Editing a minibinder against a Legionella efflux protein

A lone tyrosine sat amid the lysines, glutamines and hydrophobic side chains of a helical site on the target, Chemiosmotic efflux system C protein A from Legionella. A 74-residue minibinder faced this site with two helices. All structures and effects of edits described here were computed, and none was measured.

Target sequence: MRRMMTGTMYVAKKMMHAALLFCLLSPALYAHGDEKAQEKPTTIPAIWQAVDKELSGINEAITNNRLGEIHHHAFAINDLMSSLLPLSQSLPQEQLVMVKKQMGYIDELAKRLDKTGDANDKDGSLANFAKMQKIIAQIRVQYSAELKKNQ

Starting binder: MKKSEEEERKEREEKEEKVQKVQMQKTIQFLKMFEQQLEEAGEESREKLKEENAEEFFDHVEKMSKIKKEIMSQ

Predicted starting complex, target first:
């Protein structure tokens, strides 16, 4: 049995969404105008969920050949990743230093994705995206062990 | 049958911890090398070195994936 908190927690959140939608009949149109209702993630799991959403956005942009949309998601990922740092005080210091440096490469890749997207370079965008996903996955490993130990 | 599945999961978790430790140690050493190079470089050289180090780091990340495959297949 994997305790990864994947399927069960997600179902519960969807039920909570139904209750929230009751109060937000047109949230996608107006609350998205104030995407501050995007509830700036304040917990590590919520930040990872937001990162996953933006990664899916890049995948969708590439799949649909809307390469100019990539930069929005890439810069959002960079900001989300940086927002992990103030919440990472329980990581061992050497791991935290490593993660900070790895995030510098996320920043570099976000800039590269902006350039390859603006250039309509699909192959370059795919290559940069793959690199970003791999680095994010390596950073995320540090937080998976943390999630198991505490909340 | 179900017992074997649970033991298989514990073994996989143990291998994953091994992979994480190896990857972390090698990545820390790799990044320390870059930091030293940047500290020794002049300001003008740092931008070129950062670009070259980025490519080397991306190659390092690929190597770490290969190490994971090797450990997970043991």
């Amino acid at each position: 049995m994997r305790r990864m908190m994947t399927g069960t927690m997600y179902v519960a959140k969807k039920m909570m969404h139904a209750a929230l939608l009751f109060c937000l009949l047109s949230p996608a149109l107006y609350a998205h105008g104030d995407e501050k209702a995007q509830e700036k993630p304040t917990t590590i799991p919520a930040i990872w969920q937001a990162v996953d959403k933006e990664l899916s956005g890049i995948n969708e942009a590439i799949t649909n050949n809307r390469l100019g949309e990539i930069h929005h998601h890439a810069f959002a990922i960079n900001d989300l990743m940086s927002s992990l740092l103030p919440l990472s005080q329980s990581l061992p210091q050497e791991q935290l230093v490593m993660v900070k440096k790895q995030m510098g490469y996320i920043d570099e890749l976000a800039k590269r994705l902006d350039k390859t997207g603006d250039a309509n370079d699909k192959d370059g965008s795919l290559a940069n995206f793959a690199k970003m996903q791999k680095i994010i996955a390596q950073i995320r490993v540090q937080y998976s062990a943390e999630l198991k130990k505490n909340q | 049958m179900k017992k074997s599945e649970e033991e298989e999961r514990k073994e996989r978790e143990e291998k994953e911890e091994k992979v994480q430790k190896v990857q972390m140690q090698k990545t820390i050493q790799f990044l320390k090398m870059f930091e030293q190079q940047l500290e020794e470089a002049g300001e003008e050289s740092r931008e070129k070195l950062k670009e070259e180090n980025a490519e080397e780091f991306f190659d390092h990340v690929e190597k770490m994936s290969k190490i994971k495959k090797e450990i997970m297949s043991q």

The binder's first helix gathered Met24, Thr27, Ile28 and Leu31 around the target's Met98, while its second laid Phe57 and Phe58 against the target's Tyr105 and Ile135. Both helices also formed salt bridges. Each variant was made from, and compared with, the best design so far, called the template.

Introducing Ala54Gly and Val61Ile into the starting binder greatly decreased its predicted affinity. On the second helix, Ala54 had touched the target's Tyr105, and Val61 its Lys134 and Ile135. The variant could not be placed reliably. Glycine may have loosened the helix, or isoleucine may have crowded the interface.

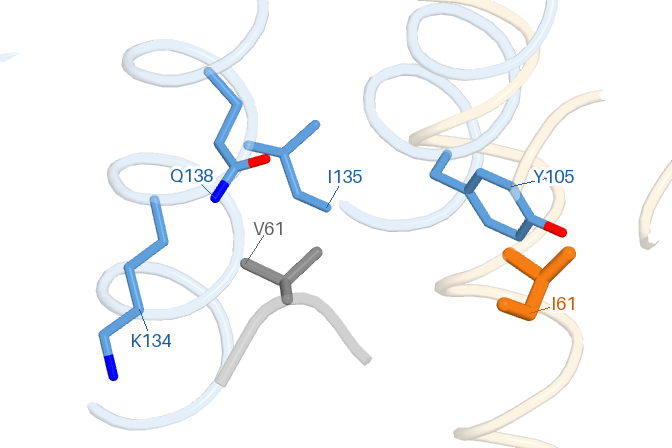
Val61Ile near target Lys134 and Ile135, with the old side chain gray, the new one orange and target residues blue. Dashes in these pictures mark polar contacts in a single prediction; the text follows the consensus of the predictions, so the two can differ.

Glu55Trp and Met64Phe left the design a far weaker binder in the prediction. Glu55 had formed a salt bridge with the target's Arg112, and Met64 had grazed its Gln138. No dependable pose emerged, but large aromatic rings plausibly made poor partners for these polar residues.

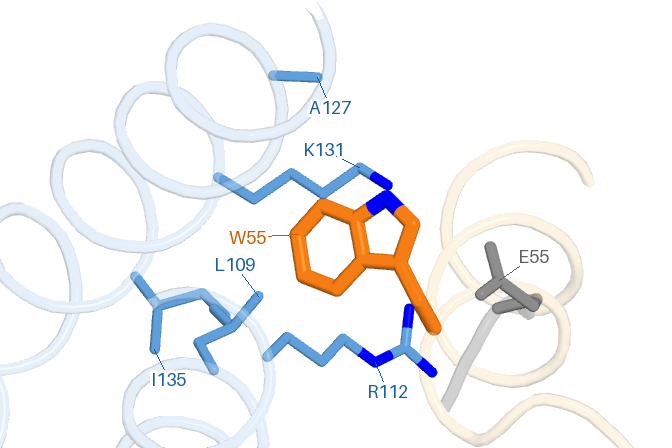
Glu55Trp near target Leu109, Arg112 and Lys131.

Thr27Tyr with Phe58Val was a heavy loser for modelled binding. Thr27 had rested on the target's Met98, while Phe58 had spanned its Tyr105, Leu109, Lys131 and Ile135. The new arrangement was uncertain. Valine was probably too short to cover that patch, although the added bulk at position 27 could also have hurt.

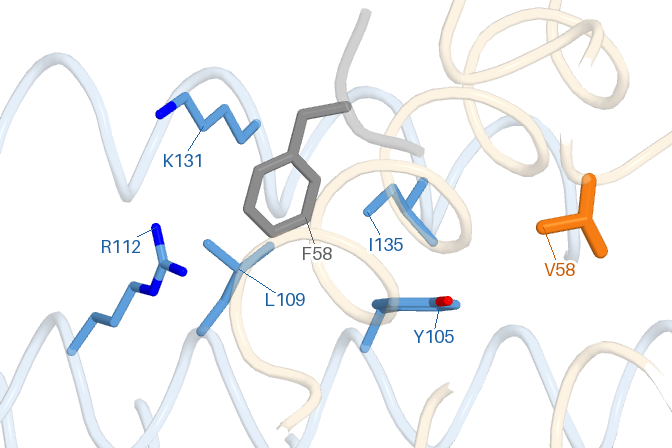
Phe58Val among target Tyr105, Leu109, Lys131 and Ile135.

With Glu35Gln and Glu62Met, the binder was predicted to bind much less avidly. The glutamates had formed salt bridges with the target's Lys101 and Lys134, respectively. Gln35 hardly reached its lysine, and Met62 lay against the other without a charge to offer. Losing both ion pairs was the likely cost.

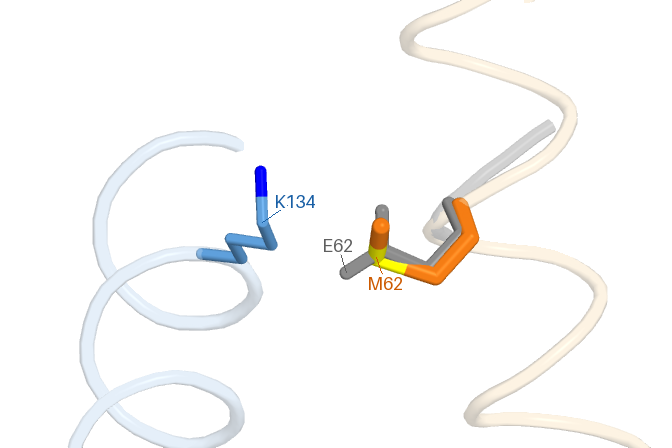
Glu62Met beside target Lys134.

The Met24Val and Phe57Ile variant showed far weaker computed binding than the template. Met24 had leaned on the target's Gln95 and Met98, and Phe57 on its Tyr105 and Ile135. The new contacts could not be established, so the loss of a flat ring beside the tyrosine remained only a possible cause.

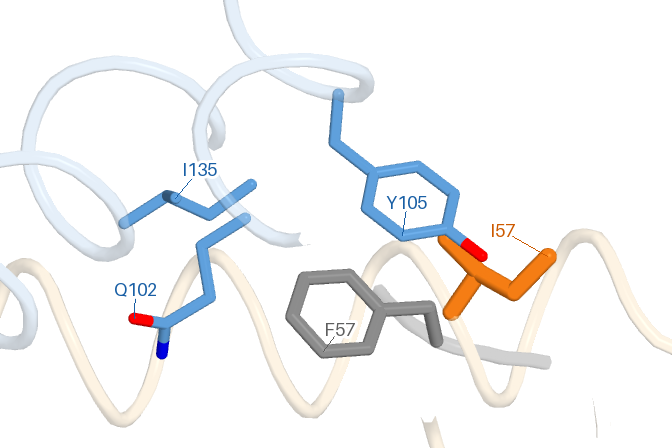
Phe57Ile near target Gln102, Tyr105 and Ile135.

Introducing Arg9Met and Thr27Trp decreased predicted affinity. Position 9, early in the first helix, had no lasting contact before or after. Trp27 kept the target's Met98, reached its Gln102 and hydrogen-bonded to its Gln138. Other contacts formed too, but binder Lys32 lost its salt bridge to target Glu94. These mixed changes did not readily explain the decline.

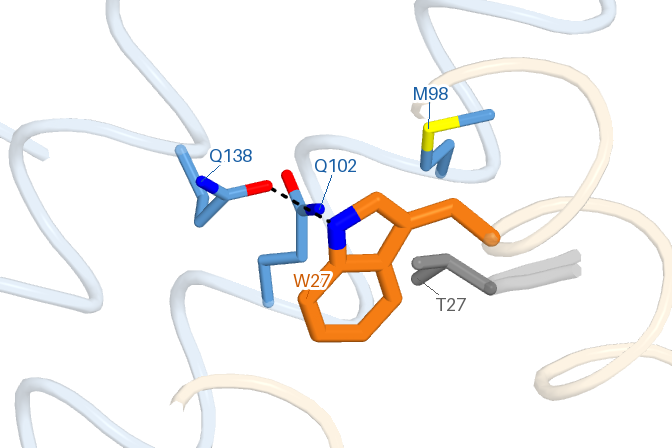
Thr27Trp with target Met98, Gln102 and Gln138.

Thr27Phe and Phe58Asn made for a far weaker modelled binder, with no trustworthy placement. A large ring replaced the threonine beside the target's Met98, and a small amide replaced the ring against its Tyr105, Leu109 and Ile135. Asparagine presumably suited that hydrophobic surface poorly, though neither edit was tested alone.

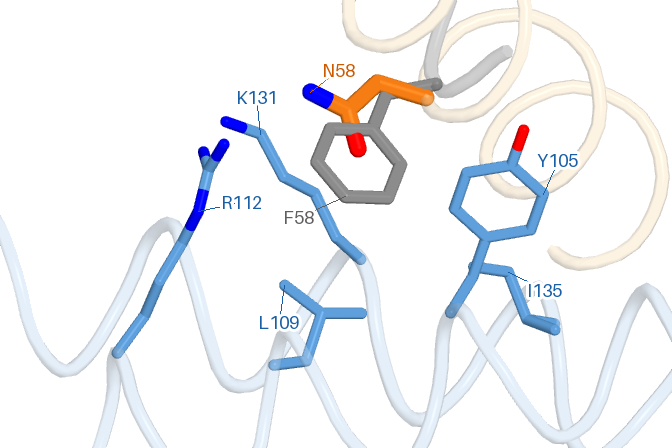
Phe58Asn near target Tyr105, Leu109 and Ile135.

Glu35Phe with Glu55Lys lost by a wide margin in predicted binding. The glutamates had paired with the target's Lys101 and Arg112. The variant's pose was unresolved, but neither replacement could supply a negative charge, and the new lysine may have been repelled by the arginine.

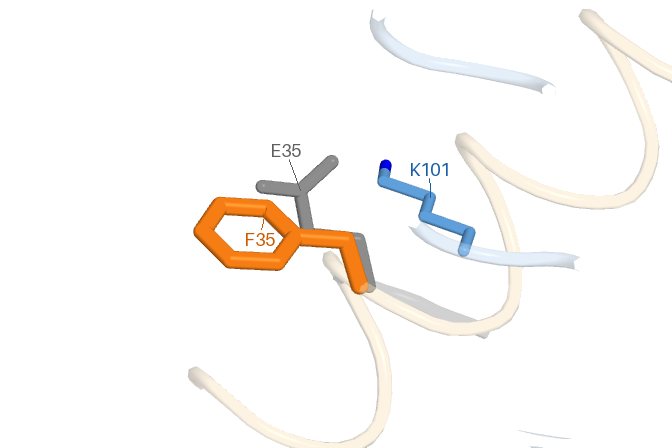
Glu35Phe beside target Lys101.

With Val61Met and Glu62Gln, the binder was expected to hold the target much less avidly. Val61 had nestled against the target's Lys134 and Ile135, and Glu62 had paired with that same lysine. Without a reliable structure, crowding by the longer methionine and loss of the charge were both plausible explanations.

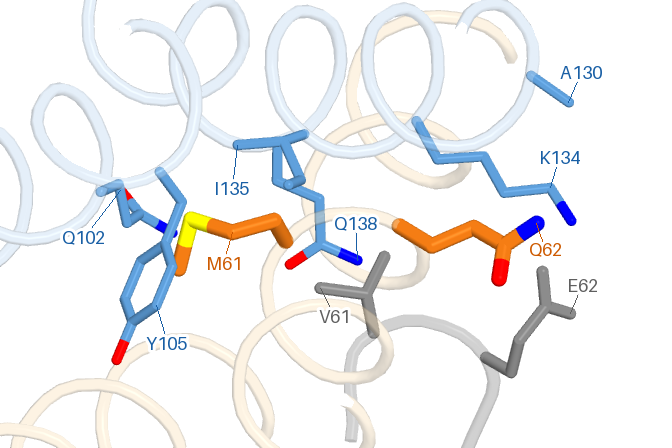
Val61Met and Glu62Gln near target Lys134, Ile135 and Gln138.

The Arg9Glu and Phe57Tyr variant showed far weaker predicted binding than the template. One edit reversed a charge that had no steady partner on the target, and the other added a hydroxyl to the ring against the target's Tyr105 and Ile135. No convincing complex resulted, and the cause stayed unclear.

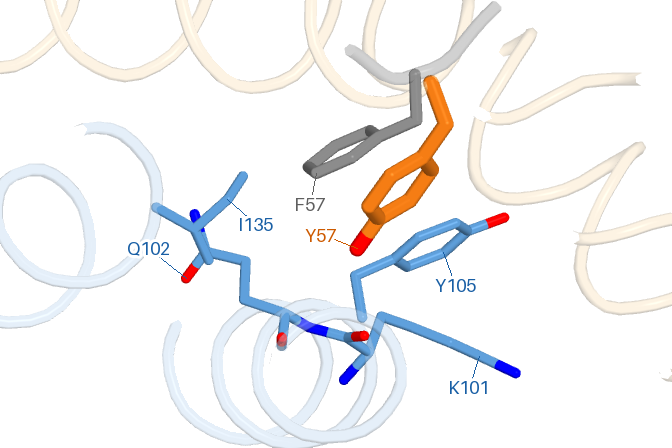
Phe57Tyr with target Gln102, Tyr105 and Ile135.

Introducing Met24Thr and Leu31Phe greatly increased predicted affinity. Thr24 kept the contacts with the target's Gln95 and Met98 and added a hydrogen bond to its Gln142. Leu31 had touched the target's Met98 and Lys101, and Phe31 extended to Gln102 and Tyr105 as well. Elsewhere, binder Gln20, Asn53 and the Val61 backbone gained hydrogen bonds to target Gln142, Tyr105 and Gln138, respectively, while binder Ala54 eased away from the tyrosine. The broader ring, the new hydroxyl or both may have improved the fit. Both edits were carried into the new template.

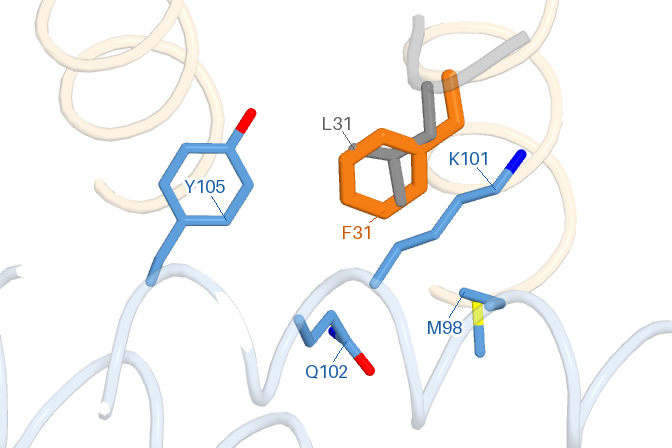
Leu31Phe among target Met98, Lys101, Gln102 and Tyr105.

Phe31Tyr and Glu55Lys left this template a far weaker predicted binder, with no settled position on the target. Phe31 had covered the target's surface from Met98 to Tyr105, where a hydroxyl might have been costly to bury. Glu55 had paired with the target's Arg112, and its reversal again brought like charges into play.

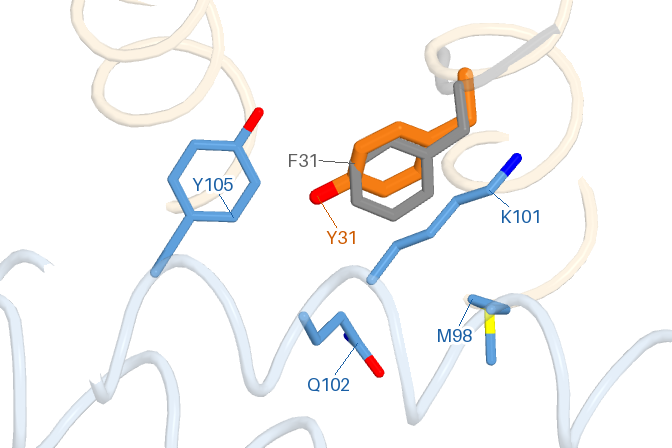
Phe31Tyr near target Met98, Lys101, Gln102 and Tyr105.

Thr27Asn with Lys66Ala was a heavy loser for computed binding. Asn27 touched the target's Met98 as threonine had, and position 66 on the second helix made no persistent contact in either form. The contacts did not account for so large a drop.

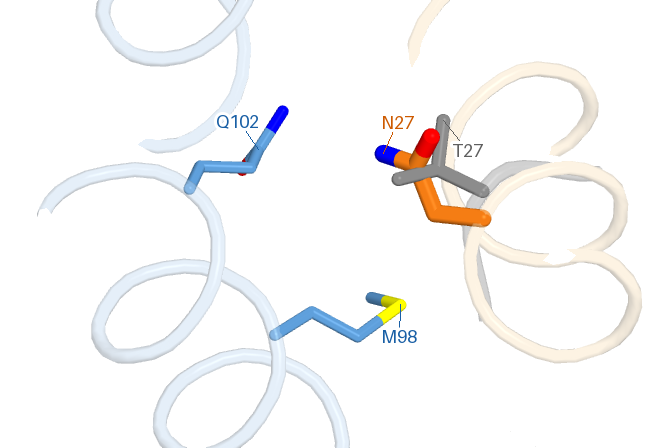
Thr27Asn beside target Met98 and Gln102.

With Ala54Thr and Met64Gln, the binder was predicted to bind more avidly. Ala54 had only brushed the target's Tyr105 and Arg112, whereas the larger threonine settled against the tyrosine. Gln64 turned a glancing contact with the target's Gln138 into a hydrogen bond, a natural pairing for two amides. Binder Ser65 also reached target Lys134. These gains apparently outweighed the loss of the binder's Gln20 and Asn53 hydrogen bonds and of the contact between its Thr24 and target Gln95. Both edits joined the template.

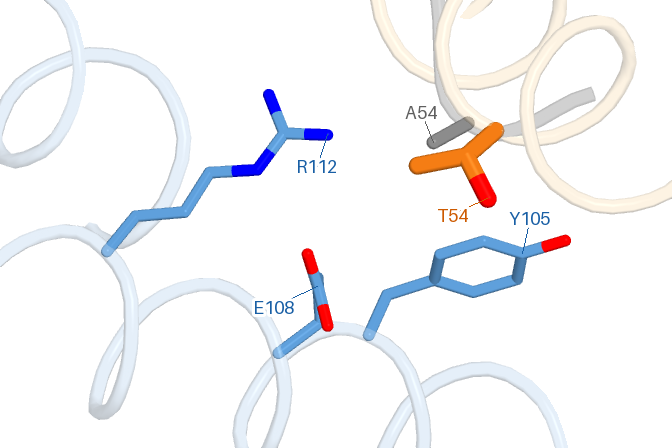
Ala54Thr with target Tyr105, Glu108 and Arg112.

The Thr24Asn and Phe31Gln variant showed weaker modelled binding than the updated template. Asn24 preserved the contact with the target's Met98 and the hydrogen bond to its Gln142. Gln31 hydrogen-bonded to the target's Met98 backbone but no longer reached its Gln102 or Tyr105, and binder Phe57 slipped off target Ile135. The new polar bond probably did not repay the lost packing.

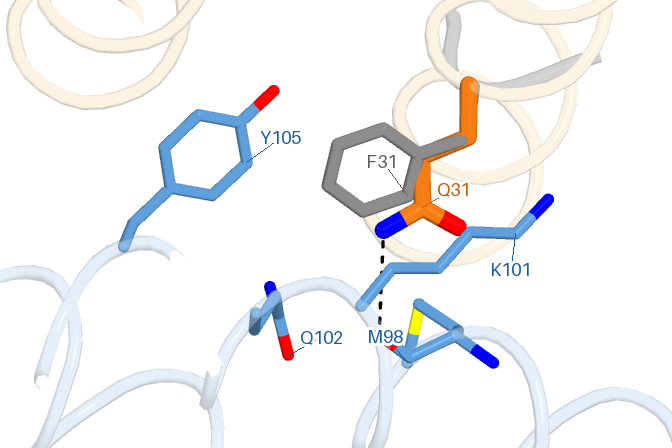
Phe31Gln among target Met98, Lys101, Gln102 and Tyr105.

Introducing Ser4Gly and Glu62Asp left predicted affinity about unchanged, and the template was retained. Position 4 lay in a loop with no regular target contact. Asp62 maintained the salt bridge to the target's Lys134, suggesting that charge mattered more there than side-chain length.

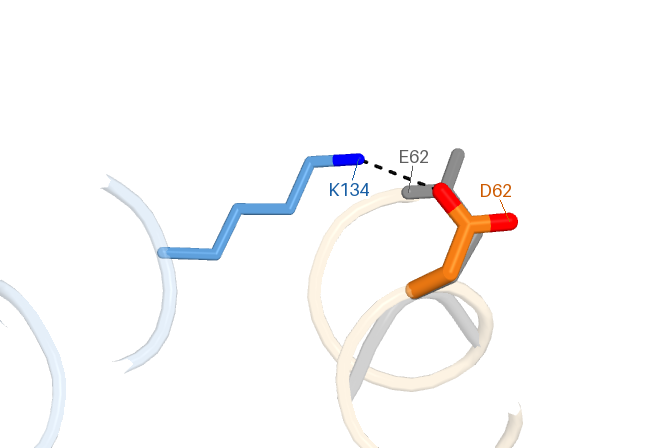
Glu62Asp beside target Lys134.

Ile28Asn and Glu35Gln produced a weaker binder in the prediction. Ile28 had lain against the target's Glu94 and Met98, whereas Asn28 hydrogen-bonded to the glutamate and let go of the methionine. Gln35 again gave up the salt bridge to target Lys101. The binder shifted, and its Asn53 regained a hydrogen bond to target Tyr105, seemingly too little to replace a hydrophobic contact and an ion pair.

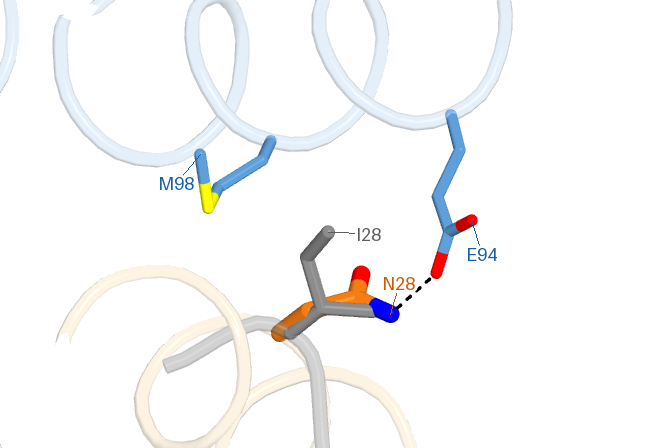
Ile28Asn with target Glu94 and Met98.

Phe57Ser with Ser65Tyr lost heavily in computed binding. Ser57 still touched the target's Tyr105 and even hydrogen-bonded to it, but fell short of its Ile135. Tyr65 met target Lys134 as serine had, while binder Gln64 lost its bond to target Gln138. Removing the ring at position 57 may have left a hollow in the interface.

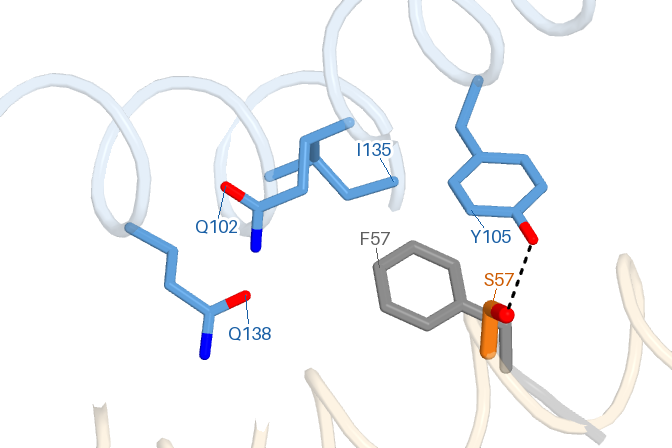
Phe57Ser near target Gln102, Tyr105, Ile135 and Gln138.

With Phe31Leu and Phe57Tyr, the binder was expected to bind about as before, so the template stayed. Leu31 kept the target's Met98 and Lys101 but withdrew from its Gln102 and Tyr105. Tyr57 held on to target Tyr105 and Ile135 and added a hydrogen bond to Gln102, perhaps compensating. Tyrosine was therefore tolerable here, and its earlier poor showing may have reflected Arg9Glu or the different template.

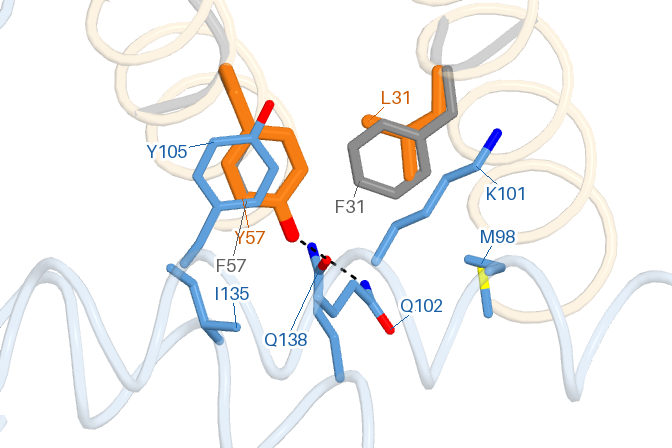
Phe31Leu and Phe57Tyr with target Met98, Gln102, Tyr105 and Ile135.

The best design overall carried Met24Thr, Leu31Phe, Ala54Thr and Met64Gln. It had a confidently modelled interface and was predicted to bind far better than the start.

Final binder: MKKSEEEERKEREEKEEKVQKVQTQKTIQFFKMFEQQLEEAGEESREKLKEENTEEFFDHVEKQSKIKKEIMSQ

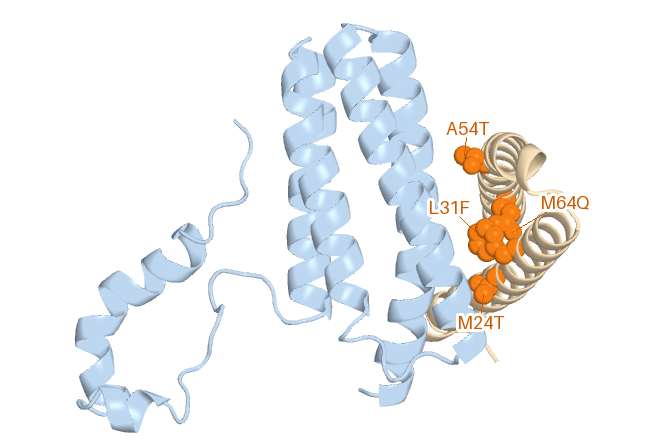
The whole final complex, with the target pale blue, the binder pale orange and side chains that differ from the start as orange spheres.

The predictions favored a binder that covered the target's Met98, Tyr105, Leu109 and Ile135 with hydrophobic side chains: isoleucine at binder position 28, phenylalanine at 31, aromatic rings at 57 and 58, and valine at 61. Leu31 paired with Tyr57 served about equally well. Around that core, they favored modest polar residues, with Thr24 and Gln64 hydrogen-bonding to target Gln142 and Gln138, and Thr27 and Thr54 resting on target Met98 and Tyr105.

At the rim, they favored acids at binder positions 35, 55 and 62, facing target Lys101, Arg112 and Lys134, with either aspartate or glutamate at 62. Binder Lys32 and Glu17 completed the pairing with target Glu94 and Lys148. Because edits came in pairs, individual preferences remained inferences. The changes to avoid were neutralizing or reversing the rim acids, putting large rings at 27, and trading core hydrophobic residues for small or polar ones, even when the trade brought a new hydrogen bond.